# Fitting a nanobody to a glutaredoxin

How does a binder grip a surface made largely of loops, where charged side chains and exposed backbone lie beside leucine, proline and phenylalanine? It must cover the nonpolar patches without leaving polar groups stripped of water and unpaired. Our target, a glutaredoxin from Gammaproteobacteria, poses this problem to a nanobody. Every effect described here is computed from predicted structures, and none is confirmed by experiment.

Target sequence: MIQVGDLLTRPTKMKRSPQDQQQVAEACQQLALYQLPRCPFCIKVRRAMHKLNLPIEKRNVNPGSPHRDALMAGGGRVKSPCLRIEENGETRWMYESNDIIAYLQQRFG

Starting nanobody: QVQLQESGGGLVQAGGSLRLSCAASGTISNILFMGWYRQAPGKEREFVATIDIGGDPLYADSVKGRFTISRDNAKNTVYLQMNSLKPEDTAVYYCAVEIPEGPDYYYAIEYWGQGTQVTVSS

In silico complex, binder last:
């Protein structure tokens, strides 16, 4: 009797086989999202991560956070959101929420 | 343009309390972070505390449990309640705020106050 209402309020989340989701989880260990919890652009990226079921580590870059220092040192600017990508022994720092979302959709979508 | 006016510094005995205030003025819509930093003679400036627009604070380990940061968004004012003061807290305390730049991504411009002296005697 109440199942329809419950389904309409739950977030949509991509489902994969357990084997495929394990491969996604392993790939996500090479990623980290440098972000601020209340930034609208960061919220947009986190929503895409949820929809794609991506367990990417979130690193807050509030003033005083060591992750802010890491973002400055690696990415060159304290600007969020920024996705840190470890691939083939290289580190890439991808800025811009729309670019981050496009990357995640292409790789994991 | 943003201007910061700090107040509340002074001389206090160890174990005492002080309350710092910093009011931001100018053409601003939202201040994402307001915070406090300090610089003792011969030392580098160090982080003390910051508070985001939603009221969530972050503290340096050296002040946790003794200092409380708060903000009044209607007044664009940040406060630092400093309790159980120690001589090691002696420093010039600087107010800082971060204001967003640009509509498409979050990047903050940082503004600083002129500093207020806090001296804690034994």
């Amino acid at each position: 009797m109440i199942q329809v209402g419950d389904l309409l309020t739950r977030p949509t989340k991509m489902k994969r086989s357990p084997q495929d989701q394990q491969q996604v989880a392993e790939a996500c260990q090479q990623l980290a999202l440098y972000q601020l919890p209340r930034c609208p652009f960061c919220i947009k990226v986190r929503r895409a991560m949820h929809k794609l079921n991506l367990p990417i580590e979130k690193r807050n870059v509030n003033p005083g956070s060591p992750h802010r220092d890491a973002l400055m040192a690696g990415g060159g600017r304290v600007k969020s959101p920024c996705l840190r990508i470890e691939e083939n022994g290289e580190t890439r720092w991808m800025y811009e929420s729309n670019d981050i979302i496009a990357y995640l959709q292409q790789r994991f979508g | 343009q943003v201007q910061l006016q700090e107040s509340g510094g002074g001389l206090v005995q160890a174990g005492g309390s002080l309350r710092l205030s910093c009011a931001a003025s100018g053409t601003i819509s939202n201040i994402l972070f307001m915070g406090w930093y300090r610089q003792a003679p011969g030392k580098e400036r160090e982080f003390v505390a910051t508070i985001d627009i939603g009221g969530d604070p972050l503290y340096a380990d050296s002040v946790k449990g003794r200092f409380t940061i708060s903000r009044d968004n209607a007044k664009n004012t940040v406060y630092l309640q400093m309790n159980s003061l120690k001589p090691e807290d002696t420093a010039v305390y600087y107010c800082a705020v971060e204001i967003p730049e640009g509509p498409d991504y979050y990047y903050a411009i940082e503004y600083w106050g002129q500093g207020t002296q806090v001296t804690v005697s034994s």

Numbering runs sequentially along each chain, without an antibody scheme. Every change is made in the binder and compared with the working design, the best so far.

In the starting model, binder F33, F47 and T50 gather around target P63. Binder D52 and D56 form salt bridges with target R38, and binder E98 forms one with target R68. In CDR3, Y105, Y106 and Y107 lie along the target around K79 and S80.

## Step 1: F33W and G54L

The pair F33W and G54L is strongly disfavored by the calculation. In CDR1, F33 rests against target L36, N62 and P63, while G54 in CDR2 grazes target R38. The variant has no reliable docking arrangement. Both changes add bulk, so crowding is plausible, but neither can be singled out.

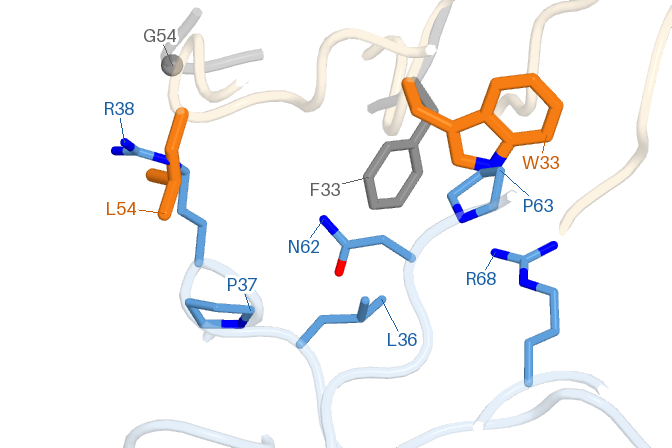
F33W and G54L are overlaid on the earlier pose near target L36, R38, N62 and P63, with old side chains gray, new ones orange and target residues blue. The close-ups each come from a single predicted structure, whose polar contacts are dashed; the text follows the consensus of the predictions, so the two can differ.

## Step 2: E101R

The calculation favors E101R, which enters the working design. Neither side chain holds a steady target contact from this CDR3 position. Elsewhere, binder L58 gains packing against target S65. Reversing the charge might alter the loop's shape or electrostatics, but the local contacts do not explain the gain.

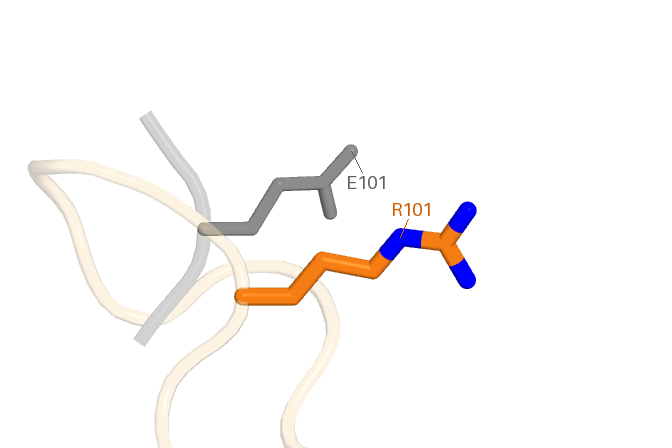
E101R is shown with no target residue close enough to draw.

## Step 3: D52I and E98M

Together, D52I and E98M are heavily disfavored. D52 in CDR2 pairs with target R38, and E98 in CDR3 pairs with target R68 while packing on P63. Nonpolar replacements can form neither salt bridge, which may be why the model finds no dependable pose. Their separate costs are unknown.

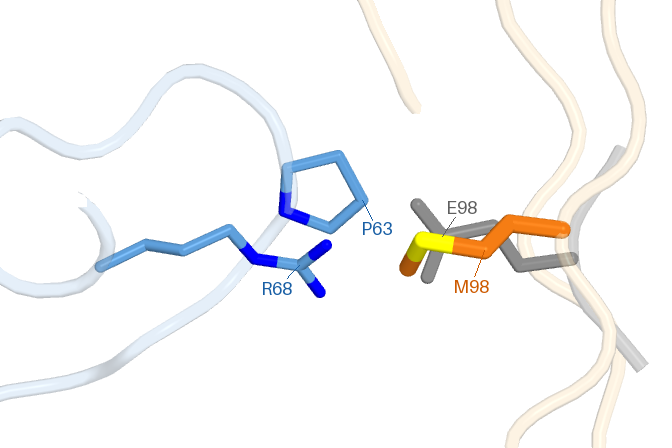
E98M is superimposed on the earlier pose beside target P63 and R68.

## Step 4: D52Q

On its own, D52Q is strongly disfavored. The salt bridge to target R38 gives way to an uncertain pose. Glutamine can hydrogen-bond, but it is neutral and longer than aspartate, so polarity alone appears insufficient. Losing D52 could also account for step 3.

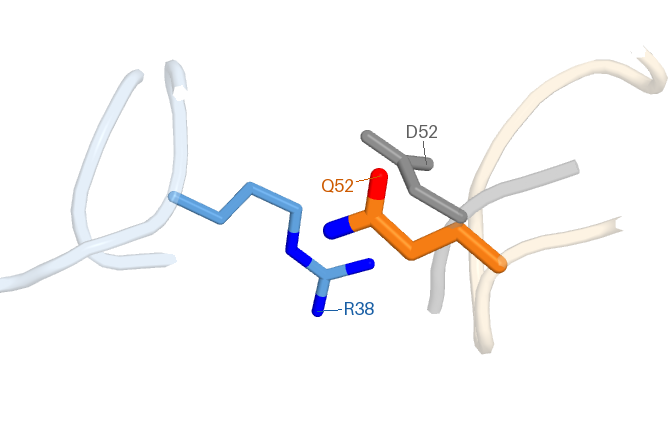
D52Q is shown beside target R38.

## Step 5: T50I and Y106W

The calculation strongly disfavors T50I with Y106W. In CDR2, T50 packs on target P63 and hydrogen-bonds to its backbone, while Y106 here only brushes target V78 and K79. The variant cannot be placed with confidence. Isoleucine lacks the hydroxyl for that bond and tryptophan needs more room, so either could be responsible.

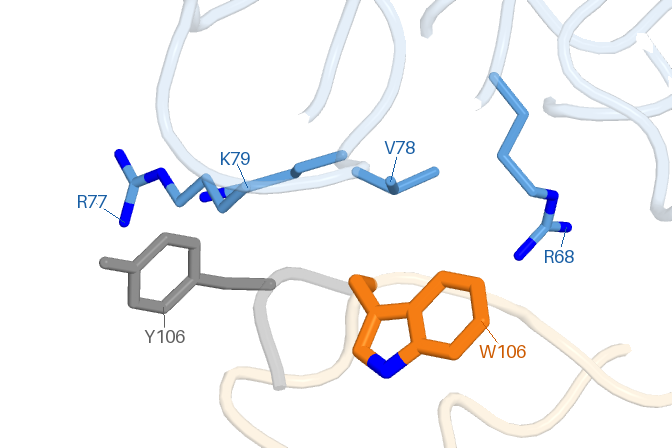
Y106W is shown with target R68, R77, V78 and K79.

## Step 6: E98D

E98D is disfavored by a wide margin. Glutamate lies against target P63 and reaches R68, whereas aspartate yields no trustworthy pose. The charge is unchanged and only one methylene is missing, which suggests that this salt bridge depends on reach.

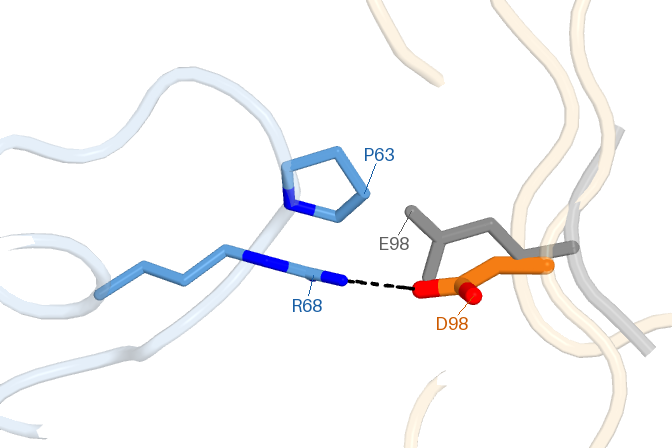
E98D is shown near target P63 and R68.

## Step 7: L58Y and A108L

L58Y with A108L is favored, and both are carried forward. In CDR2, position 58 trades packing on target G64 and S65 for packing on N62, whose flat amide can suit an aromatic ring. In CDR3, A108 has no steady contact, while leucine lightly touches target L36, R68 and V78.

Binder D52 also gains packing on target R38, and binder Y106 on target C39, while binder T50 loses its backbone hydrogen bond. The gain belongs to the pair of changes.

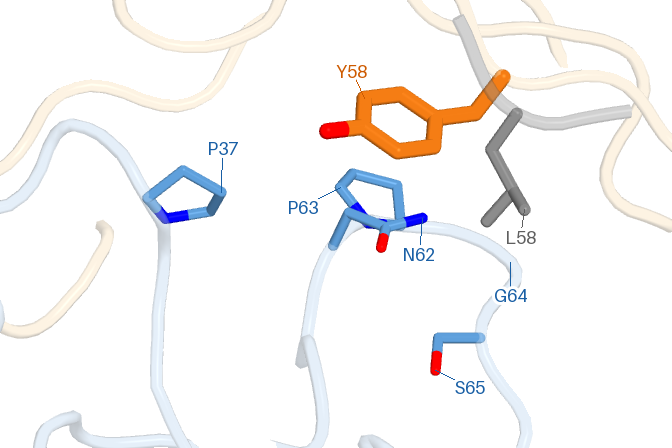
L58Y is shown among target P37, N62, P63, G64 and S65.

## Step 8: F33W and Y58F

Combining F33W with Y58F is sharply disfavored. F33 covers target L36, N62 and P63, and Y58 also meets N62, but the variant has no well-defined placement. F33W appears in step 1 too, making its larger ring a suspect. It is never tested alone, however, and losing the tyrosine hydroxyl may matter.

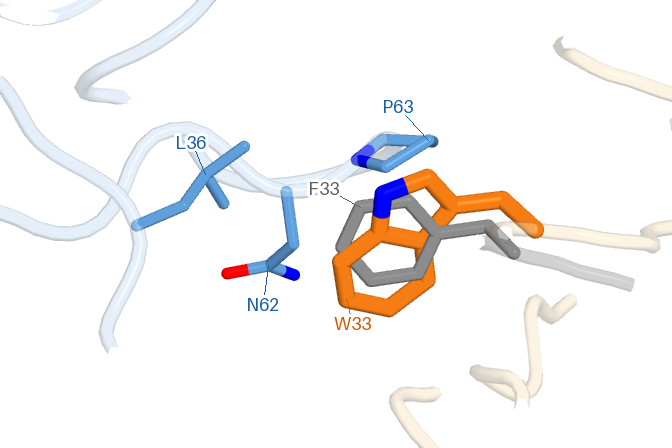
F33W is shown against target L36, N62 and P63.

## Step 9: L32F

L32F is favored by the calculation and joins the working design. Leucine at this CDR1 position only skims target L36, while phenylalanine packs against L36, R38 and C39. Its broad ring probably covers nonpolar surface that leucine leaves open, outweighing the packing that binder D52 loses on target R38.

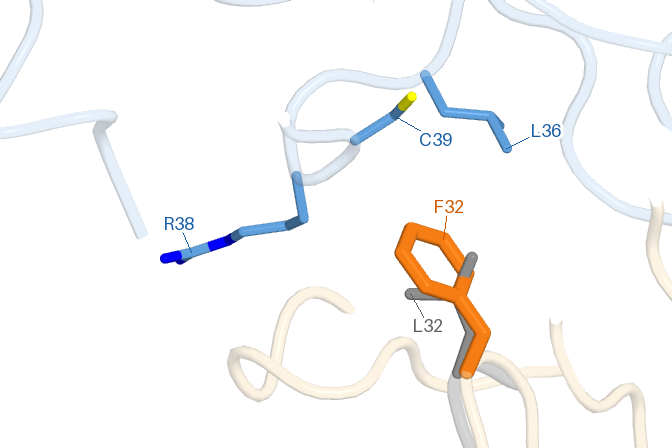
L32F is shown with target L36, R38 and C39.

## Step 10: T50W

The calculation weighs heavily against T50W. Threonine sits against target P63, and with tryptophan no convincing pose emerges. The likely cause is too little space for an indole beside a proline already surrounded by binder F33 and F47.

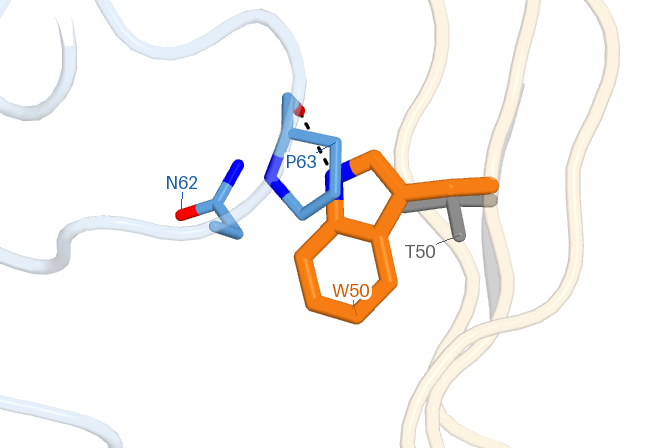
T50W is shown beside target N62 and P63.

## Step 11: Y58D

Y58D is disfavored. Aspartate replaces the ring's packing on target N62 with a hydrogen bond to it, and binder F32 loses contact with target C39. A new hydrogen bond need not be a net gain: it may fail to repay the lost packing and the cost of drawing a carboxylate away from water.

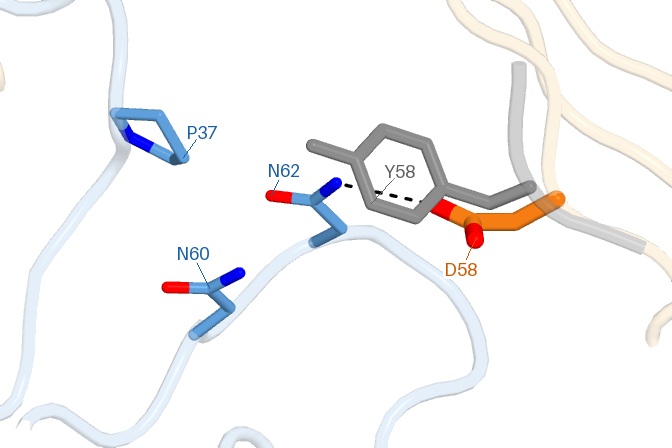
Y58D is shown with target P37, N60 and N62.

## Step 12: G54Q and Y58H

The calculation disfavors G54Q with Y58H. The backbone of G54 hydrogen-bonds to target R38, whereas Q54 packs against that arginine instead. Histidine, like tyrosine, rests on target N62. The lost bond or the smaller ring could explain the result, and this step cannot separate them.

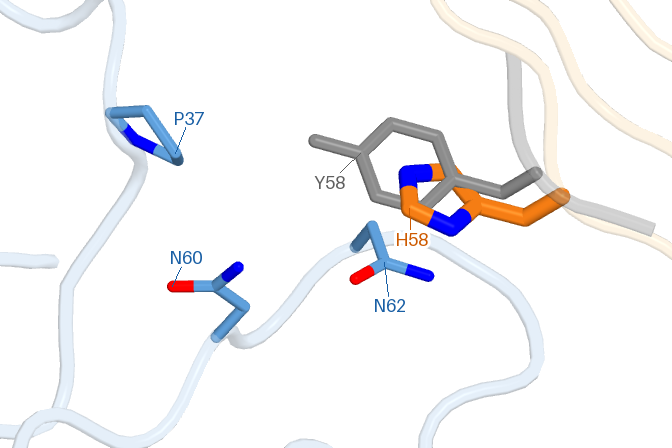
Y58H is shown with target P37, N60 and N62.

## Step 13: E98W

E98W is strongly disfavored. Tryptophan cannot replace the salt bridge to target R68, and the pose becomes unreliable. Taken with aspartate, and more tentatively with methionine, this suggests that position 98 needs both the charge and the length of glutamate.

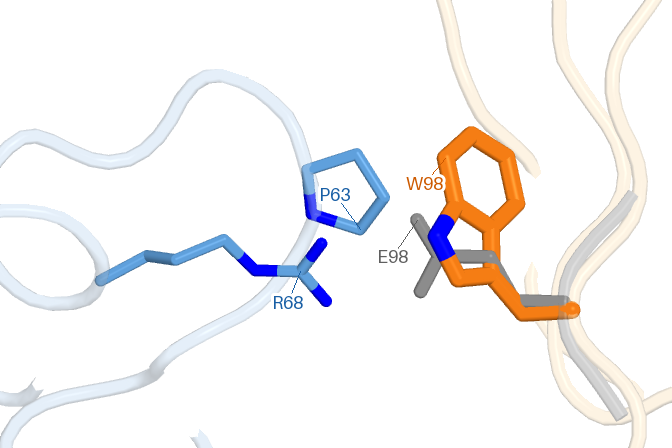
E98W is overlaid on the earlier pose near target P63 and R68.

## Step 14: Y105F

The calculation is essentially indifferent to Y105F, so the working design keeps tyrosine. Both rings pack on target K79 and E96, but only tyrosine hydrogen-bonds to E96. That bond apparently adds little, perhaps because water serves the glutamate about as well.

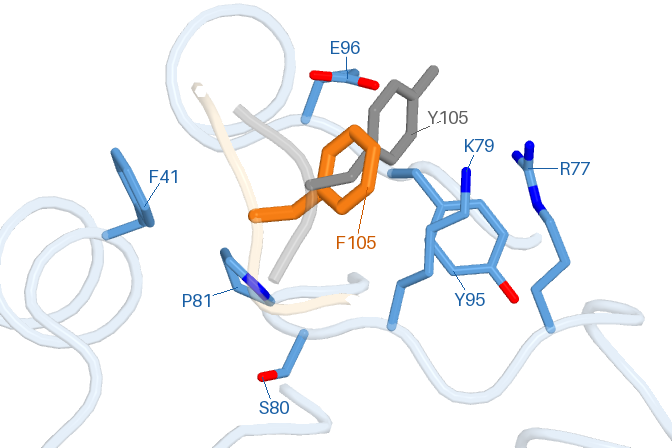
Y105F is shown amid target residues including F41, K79, S80 and E96.

## Step 15: P103S

P103S is favored and becomes part of the working design. Proline and serine at this CDR3 position both make only glancing contact with target F41, so the contacts leave the gain unexplained. Removing proline's backbone constraint may let the loop settle differently.

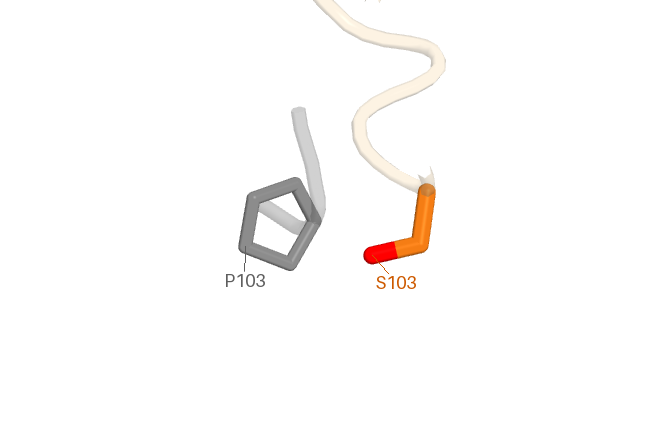
P103S is shown with the old binder laid onto the new pose and no target residue close enough to draw.

## Step 16: F32I and S103T

F32I together with S103T is disfavored. Phenylalanine's packing on target L36, R38 and C39 disappears with isoleucine, and threonine loses serine's faint touch on target F41. The missing ring is the likelier cause, in keeping with step 9, although neither change is isolated.

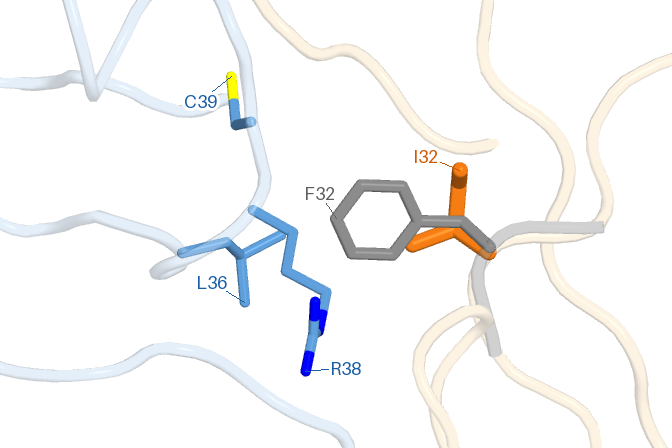
F32I is shown beside target L36, R38 and C39.

## The resulting design

The best design overall comes from step 15 and carries L32F, L58Y, E101R, P103S and A108L. The calculation favors it far above the start and models its interface confidently.

Final nanobody: QVQLQESGGGLVQAGGSLRLSCAASGTISNIFFMGWYRQAPGKEREFVATIDIGGDPYYADSVKGRFTISRDNAKNTVYLQMNSLKPEDTAVYYCAVEIPRGSDYYYLIEYWGQGTQVTVSS

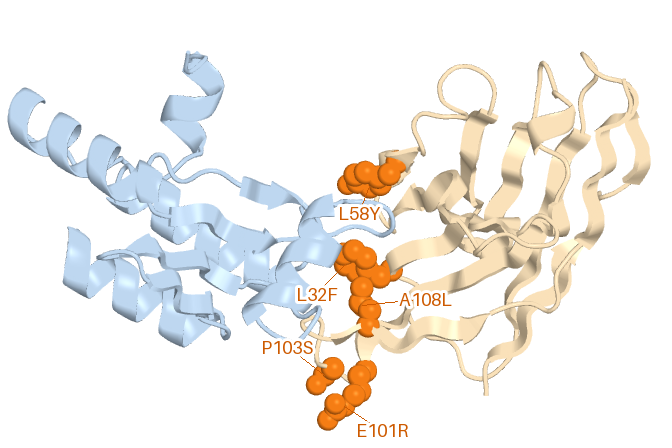
The whole final complex is shown with the target pale blue, the binder pale orange and side chains that differ from the start as orange spheres.

## What this target wants

The predictions favor aromatic cover over the target's loops: binder F32 on target L36, R38 and C39, binder F33 and framework F47 around target P63, and binder Y58 on target N62. A compact T50 fits beside the proline.

They also favor acids facing the arginines, especially a full-length glutamate at binder 98 for target R68. In the final model, binder D56 bridges to target R38 and binder I53 packs against it, though neither is varied. Binder D52 is no longer a main contact there, but its earlier sensitivity argues for keeping it.

The CDR3 rings complete the modelled interface. Binder Y105 now lies on target P40 and F41, and binder Y107 on target K79. Binder Y106 packs against target F41, K79, S80, P81, E96 and S97, pairs backbones with S80 and hydrogen-bonds to S97. Arginine at binder 101 and serine at 103 are preferred without a clear contact explanation.

The predictions argue against neutralizing binder D52, shortening or neutralizing E98, putting tryptophan at 50 and trading the ring at 58 for aspartate. Tryptophan at 33 or 106, larger residues at 54 and isoleucine at 32 also warrant caution, although the evidence for these comes only from paired changes.